# Substitutions in an antibody Fv designed against FliJ

Target, the flagellar export protein FliJ from Alphaproteobacteria: MTLIPRKQAAQLQTLVGIKRQKAEQDMLSLQMEVRRIEAEIAAISENLKALDRTGEEYDGASLARRHGAVERMIAEIDRRKAELAARQAELAAAREALKRVMHSEDRISDL

Starting Fv: VH: QITLKESGPTLVKPTQTLTLTCTVSGFDPNDTNDHWIRQPPGKALEWLGVIFRLGITNYNAAFMSRLTITKDNSKNQVVLTMNNMDPVDTATYYCARSDGSSFTIFYWGQGTLVTVSS VL: DIQMTQSPSSLSASVGDRVTITCKASQDVSNLLAWYQQKPGKAPKLLIYDATNRYTGVPDRFSGSGYGTDFTFTISSLQPEDIATYFCQQIYGQQLTFGQGTKLEIK

Here is the predicted structure of the unmutated complex.
């Protein structure tokens, strides 16, 4: 004996399915952003290694430009690490939201 | 210049629901994350939760059963709802804003003291 | 959760003194740590972000250092207007946490 008429149960399943699809899309978008930021940090880190390996110059102006570039790259890595932490927190929240929608969907399918 | 201002009741009875509204004034061209933080008198700051740029929320685990944070972009408002208030919830409540690329809080509201007593 | 332990809990110093406050994280937070100043009856203000960077308008006497779990906040020459409580905050984890605060008074 069902507590919910079949038509209303079908409408509820459709609504939860839409919510699940959005939660999945948000989670996947955030995963891609995390991977992008990680790749950017890795790329800047490789540029720092390359600059250190090739940078023995005794010209004062050239040395000053190199020190400025290193400072900018380090600052850029630091900024992206902060961004990464924020996106990882948002991704973790998105995963929890998806788990809750999947739990709701399972309960409704038992109706 | 961005300013944040908390509004709502300053006295709440035990078991009642607290609703606080944070109104944001000024132009902010960036995506933002909005936080609620409280400070009991003479005690440390306590983070309650955040609403992210996509509308996803994350709550302090100790409070998550009682908290709801919502956002009304048409009114530039962030709303905290906290159920089943208790005298230990007496605190100054702040809304706060971090940009979308960080959890560093660059803007704080002035705060509002909420007293929970019979 | 990542616990932030601040020391000392209170401090009394003279104008011109060098003041040092430490913050210890229960796990590695990289450089993702901020310092805030809170004057009595006022909201906190950001002083230092990413462990070492002064926020816009913050005087040079304020500085921060550290990485991982051990962080230091320094006022190089204490001024009368620096009476406040100072808090660290980690921004690495999913649960944001603050240090318990250090109340700074002038002798």
């Amino acid at each position: 004996m069902t507590l919910i008429p079949r038509k209303q149960a079908a409408q509820l399943q459709t609504l939860v399915g839409i919510k699940r699809q959005k939660a999945e899309q948000d989670m996947l978008s955030l995963q891609m952003e995390v991977r992008r930021i990680e790749a950017e940090i890795a790329a800047i880190s490789e540029n720092l290694k390359a600059l250190d390996r090739t940078g023995e110059e005794y010209d004062g102006a050239s040395l000053a430009r190199r020190h400025g570039a290193v400072e900018r790259m380090i600052a850029e890595i630091d900024r992206r690490k902060a961004e990464l932490a924020a996106r990882q927190a948002e991704l973790a929240a998105a995963r929890e939201a998806l788990k809750r929608v999947m739990h709701s969907e399972d309960r409704i399918s038992d109706l | 210049q961005i300013t944040l201002k908390e509004s709502g009741p300053t006295l709440v009875k035990p078991t009642q629901t607290l609703t606080l509204t944070c109104t944001v004034s000024g132009f902010d061209p960036n995506d933002t994350n909005d936080h609620w933080i409280r400070q009991p008198p003479g005690k440390a700051l306590e983070w309650l939760g955040v609403i992210f740029r996509l509308g996803i929320t994350n709550y302090n685990a100790a409070f998550m059963s009682r908290l709801t944070i919502t956002k009304d972009n048409s009114k530039n408002q962030v709303v905290l709802t906290m159920n089943n208030m208790d005298p230990v919830d007496t605190a100054t409540y702040y809304c706060a804003r971090s940009d979308g690329s960080s959890f560093t809080i660059f803007y704080w509201g002035q705060g509002t003291l909420v007293t929970v007593s019979s | 959760d990542i616990q932030m332990t601040q020391s000392p809990s209170s401090l009394s110093a003279s104008v011109g003194d060098r003041v040092t406050i430490t913050c210890k994280a229960s796990q590695d937070v990289s450089n993702l740590l901020a310092w805030y100043q809170q004057k009595p009856g006022k909201a906190p203000k950001l002083l230092i972000y990413d462990a070492t960077n002064r926020y816009t308008g913050v005087p040079d006497r304020f500085s921060g250092s550290g990485y991982g779990t051990d962080f230091t906040f320094t006022i190089s020459s204490l001024q009368p207007e620096d009476i406040a409580t100072y808090f660290c905050q980690q921004i690495y984890g999913q649960q944001l946490t603050f240090g318990q605060g250090t109340k700074l008074e002038i002798k």

Numbering runs sequentially along each chain, and binder residues carry a VH or VL label. The site was a helical surface of FliJ where alanines lay among charged residues.

In CDR-H2, VH F52 rested on target A89 and E90, VH L54 on target L30, and VH I56 on target A93 and A94. VH R53 formed salt bridges with target E33 and E90 while lying against the like-charged R87. In CDR-H3, the backbones of VH G100 and S101 hydrogen-bonded to target R87 and E83, respectively, and VH F103 covered target A86 and A89. VL N31 hydrogen-bonded to target D78, VL L32 met target K81 and A82, and VL Q94 met target A89 and A92.

All structures and binding changes here were computed, not measured.

## VL D50L

Against the reference, initially the starting Fv, the VL D50L variant roughly tied on predicted affinity. The CDR-L2 aspartate had only grazed target D78 and A82, whereas leucine settled against D78. Removing a negative charge near an acidic residue brought no clear benefit, and the reference was kept.

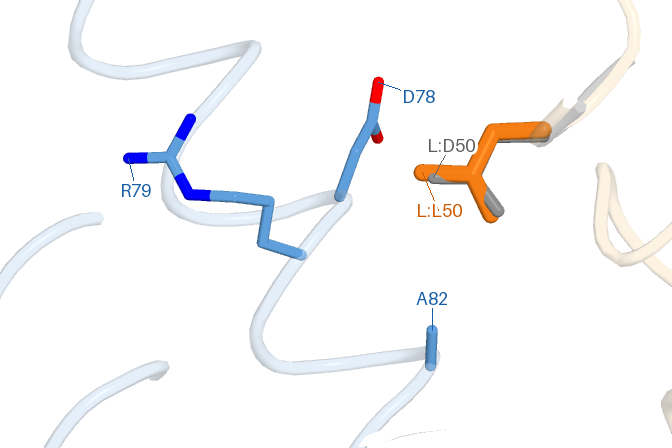
VL D50L beside target D78, R79 and A82, with the old side chain in gray, the new one in orange and target residues in blue. The close-ups each come from a single predicted structure, whose polar contacts are dashed; the description keeps to bonds found in a majority of the models.

## VH S101H

Bearing the VH S101H substitution, the binder was predicted to hold the target with essentially unchanged strength. Histidine preserved the serine's packing and backbone-to-backbone hydrogen bond with target E83, and added a further hydrogen bond to that residue. The new bond may only have repaid the cost of displacing water. Serine stayed.

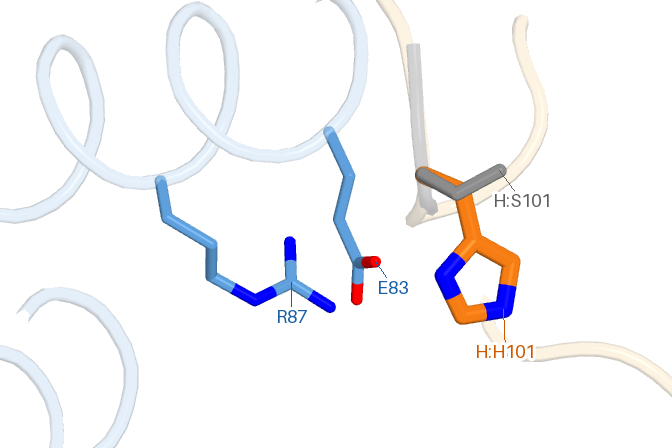
VH S101H with target E83 and R87.

## VL L32E

The VL L32E variant was modelled as a far worse binder of FliJ than the reference. The CDR-L1 leucine had lain against target K81 and A82; with glutamate, the complex could not be placed reliably. Despite the nearby lysine, this spot probably suited a nonpolar side chain better than a carboxylate. Leucine was retained.

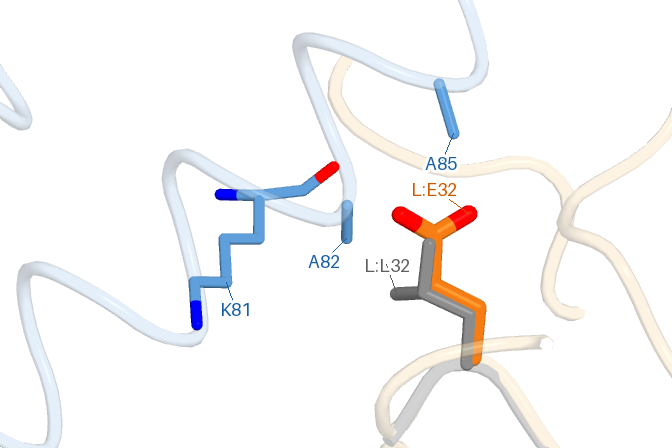
VL L32E laid onto the earlier design's pose, with target K81, A82 and A85.

## VH S102Y

Compared with the reference, the VH S102Y variant lost heavily on computed affinity and was dropped. The CDR-H3 serine had made only glancing contact with target A82 and A86, and the variant gave no dependable binding geometry. A likely reading is that the aromatic ring needed more room than the loop had beside the helix.

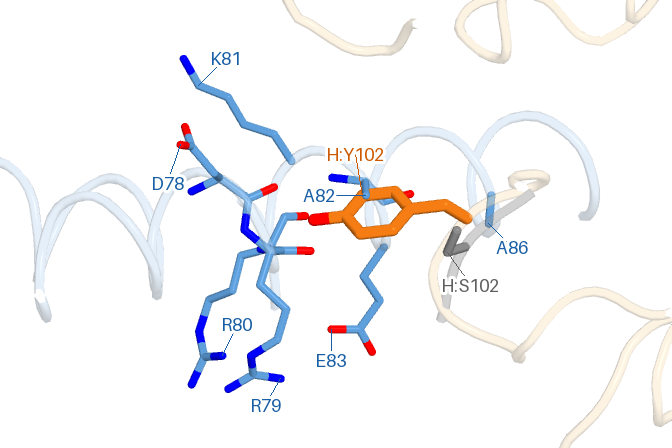
VH S102Y superimposed on the earlier design's pose, with target D78 through E83 and A86.

## VH T32D

With the VH T32D substitution, the Fv was expected to bind less strongly. The CDR-H1 threonine had no persistent contact with FliJ, and the variant's placement was uncertain, so the contacts did not explain the loss. Threonine remained.

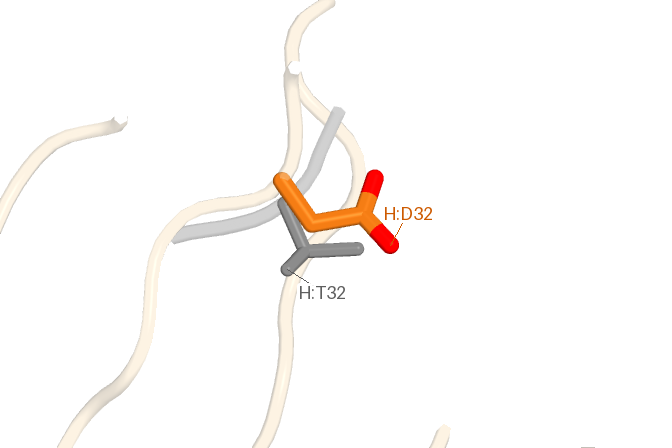
VH T32D, with no target residue close enough to be drawn.

## VH L54H

The VH L54H variant was a much poorer predicted binder than the reference. Leucine had paired with target L30 in a hydrophobic contact, and no trustworthy arrangement emerged with histidine. The flat, more polar imidazole was presumably a poor partner for that aliphatic side chain. The substitution was discarded.

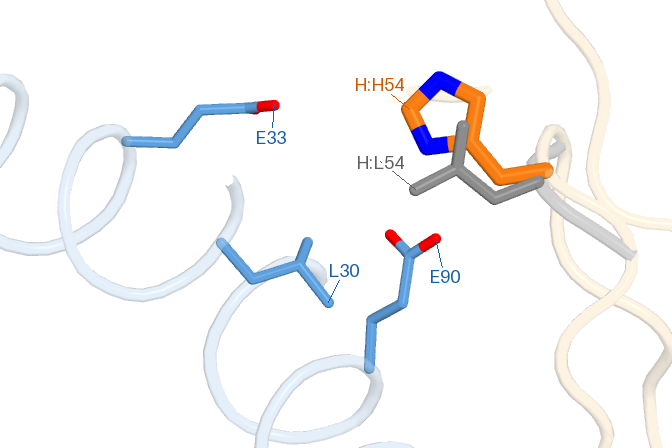
VH L54H with target L30, E33 and E90.

## VL I91G

Against the reference, the VL I91G variant came out about level on modelled affinity. The CDR-L3 isoleucine had just brushed target A85, and glycine made no lasting contact. Losing the whole side chain at so little cost suggested that it contributed little to the interface. The reference stood.

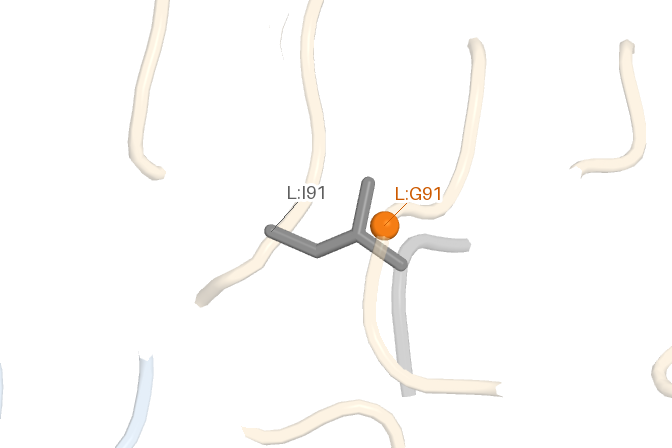
VL I91G, with no target residue near enough to appear.

## VH S102V

Carrying the VH S102V substitution, the binder was predicted to bind far less strongly. Serine's light touch on target A82 and A86 gave way to a complex with no well-defined geometry. Valine is much smaller than tyrosine, yet both fared badly, which pointed to very limited space or to a role for serine in shaping the loop. Serine was kept.

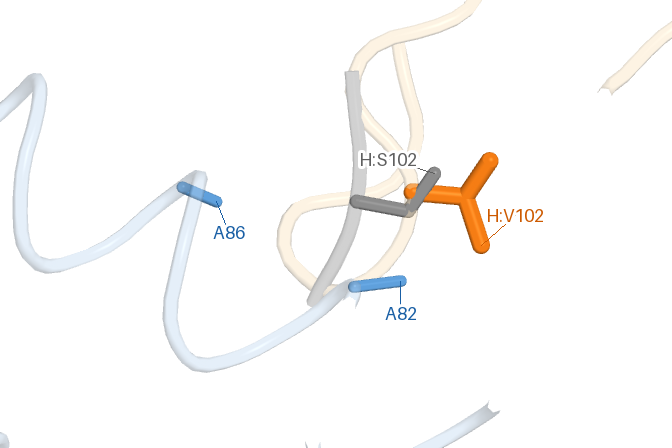
VH S102V with target A82 and A86.

## VH F103L

The VH F103L variant was computed to be a far better binder of FliJ than the reference. Phenylalanine had contacted target A86 and A89, while leucine kept only A86. The gains appeared in CDR-H2: VH F52 reached target A93, and VH L54 acquired both packing and a backbone hydrogen bond with target E90. The smaller nonpolar side chain may have let the neighbouring loop seat more closely. This variant became the reference.

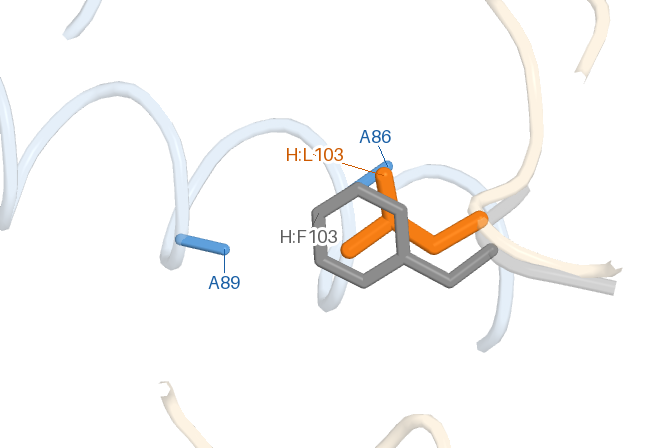
VH F103L with target A86 and A89.

## VL N31Q

Set against the new reference, the VL N31Q variant approximately tied on predicted affinity. In that reference, the asparagine only skimmed target D78. The longer glutamine hydrogen-bonded to the backbone of D78, but a polar bond at this end of the site seemed to be worth little. It was not carried forward.

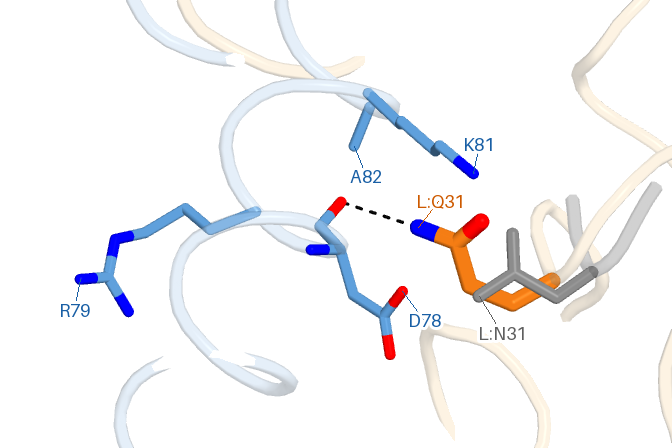
VL N31Q with target D78, R79, K81 and A82.

## VH L103M

Bearing the VH L103M substitution, the Fv bound with about the same modelled strength. Methionine rested on target A86 as leucine had, consistent with this position accepting either nonpolar, nonaromatic side chain of similar size. Leucine stayed in the reference.

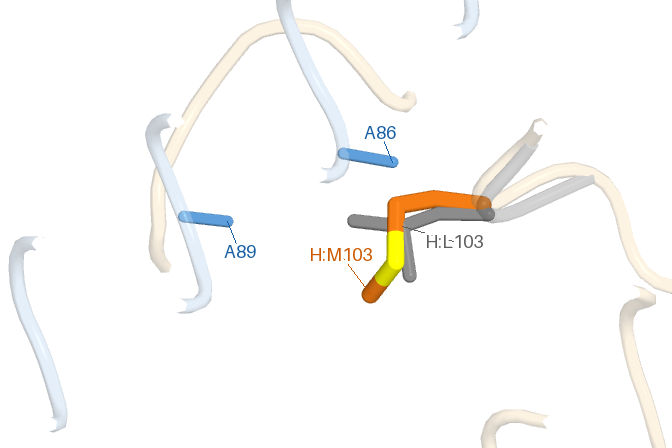
VH L103M with target A86 and A89.

## VH L103N

The VH L103N variant was a worse predicted binder than the reference and was set aside. Asparagine still contacted target A86, and VL Q94 picked up target A92, but VH F52 lost its contact with target A93. Because asparagine resembles leucine in shape, the loss suggested that nonpolar character mattered beside the alanine, as well as size.

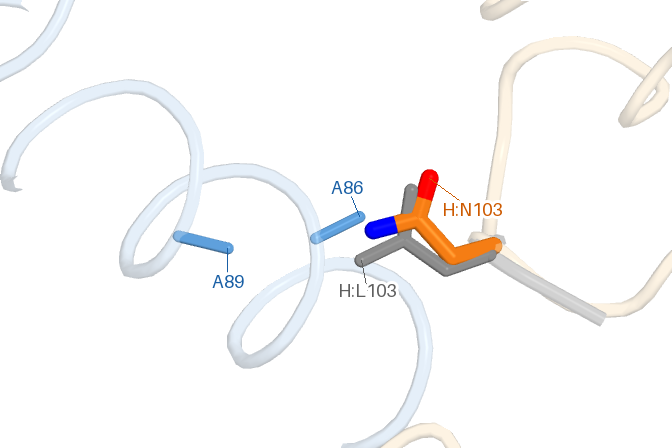
VH L103N with target A86 and A89.

## VH F52R

Against the reference, the VH F52R variant fell far behind on computed affinity. The phenyl ring had spread over target A89, E90 and A93, and the arginine variant could not be positioned with confidence. Arginine could in principle pair with the glutamate, but it was probably a poor replacement for a ring covering alanine methyl groups. Phenylalanine was retained.

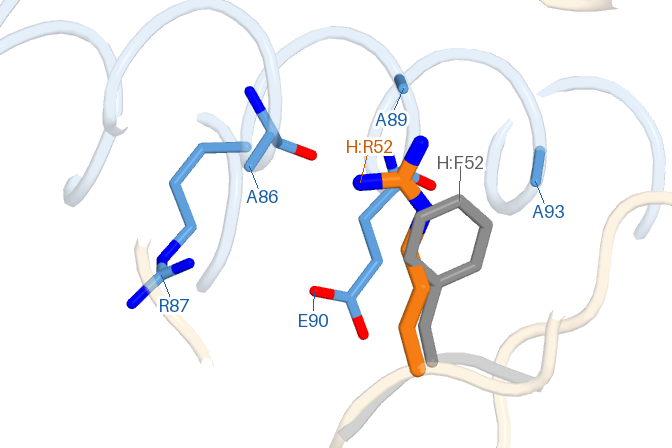
VH F52R overlaid on the earlier design's pose, with target A86, R87, A89, E90 and A93.

## VH I56Y

With the VH I56Y substitution, the binder was predicted to bind the target more strongly. In the reference, isoleucine had lain against target D26, A93 and A94. Tyrosine kept those contacts, extended to target A97 and hydrogen-bonded to D26, while VL N31 regained its hydrogen bond to target D78. A broad ring with a hydroxyl apparently suited an alanine patch bordered by an aspartate. The variant, which also carried VH F103L, became the reference.

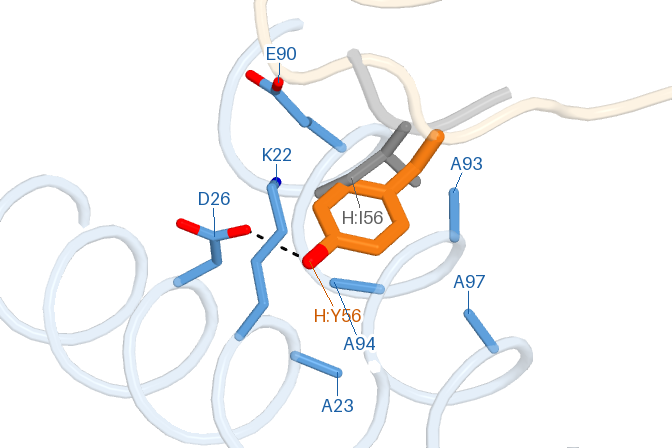
VH I56Y with target K22, A23, D26, E90, A93, A94 and A97.

## VH S101D

The VH S101D variant was modelled as about as good a binder as the reference. Aspartate kept the backbone hydrogen bond to target E83, leaned on that residue and formed a salt bridge with target R87. It also brought its negative charge close to that of E83, so attraction and repulsion may have cancelled. The backbone bond, shared by serine, histidine and aspartate, seemed to matter more than the side chain. The reference was unchanged.

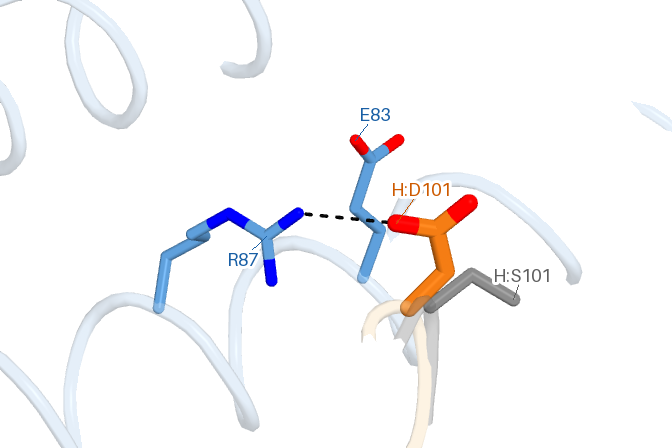
VH S101D with target E83 and R87.

## VH Y56Q

Relative to the reference, the VH Y56Q variant lost on predicted affinity. Glutamine still hydrogen-bonded to target D26 and touched A93 and A94, but no longer packed against D26 or A97. VH R53 also lost its packing with target R87, and VH L54 lost its packing and backbone hydrogen bond with target E90. The hydrogen bond to D26 therefore seemed insufficient without the ring's wider surface. Tyrosine was kept.

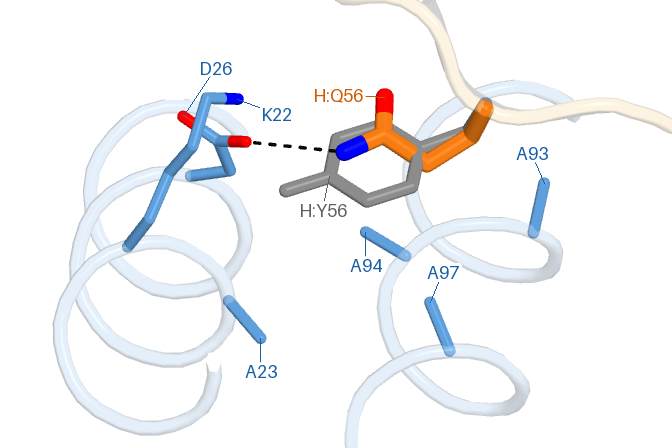
VH Y56Q with target K22, A23, D26, A93, A94 and A97.

## The resulting Fv: VH I56Y/F103L

The best design overall was VH I56Y/F103L, with VL unchanged. It was predicted to bind far better than the starting Fv, and its interface was modelled with confidence.

Final sequence: VH: QITLKESGPTLVKPTQTLTLTCTVSGFDPNDTNDHWIRQPPGKALEWLGVIFRLGYTNYNAAFMSRLTITKDNSKNQVVLTMNNMDPVDTATYYCARSDGSSLTIFYWGQGTLVTVSS VL: DIQMTQSPSSLSASVGDRVTITCKASQDVSNLLAWYQQKPGKAPKLLIYDATNRYTGVPDRFSGSGYGTDFTFTISSLQPEDIATYFCQQIYGQQLTFGQGTKLEIK

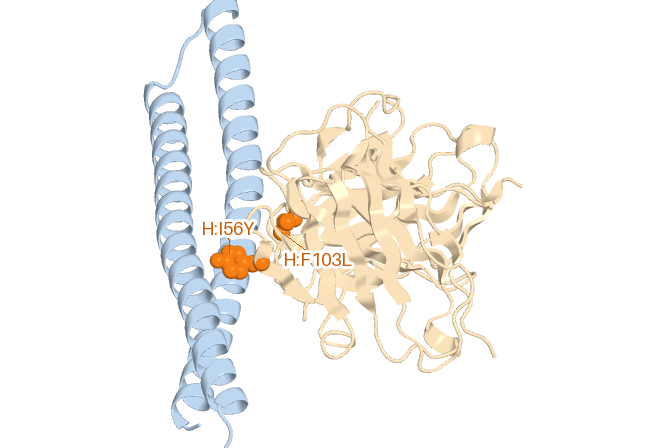
The whole final complex, with the target in pale blue, the binder in pale orange and the VH I56Y/F103L side chains as orange spheres.

## What FliJ wants from a binder

The predictions favored nonpolar cover over the target's alanines, with polar bonds to the charged residues around them. CDR-H2 carried much of the interface: an aromatic ring at VH 52 over target A89, E90 and A93, leucine at VH 54 against target L30, and tyrosine at VH 56 spanning target D26, A93, A94 and A97. VH R53 supplied salt bridges to target E33 and E90, although it was never varied.

In CDR-H3, the predictions favored leucine or methionine at VH 103 against target A86, and serine at VH 102, while VH G100 and S101 bonded through their backbones. At VL 32 they favored leucine against target A82.

The choices to avoid were charged or polar replacements at the nonpolar contacts VH 52, 54, 56 and 103 and VL 32, with tyrosine at VH 56 succeeding as a ring that also offered a hydroxyl. Phenylalanine at VH 103, bulkier residues at VH 102 and aspartate at VH 32 were also disfavored. The substitutions tried at VH 101 and VL 31, 50 and 91 were tolerated, but even those that added a hydrogen bond or salt bridge left predicted binding about the same.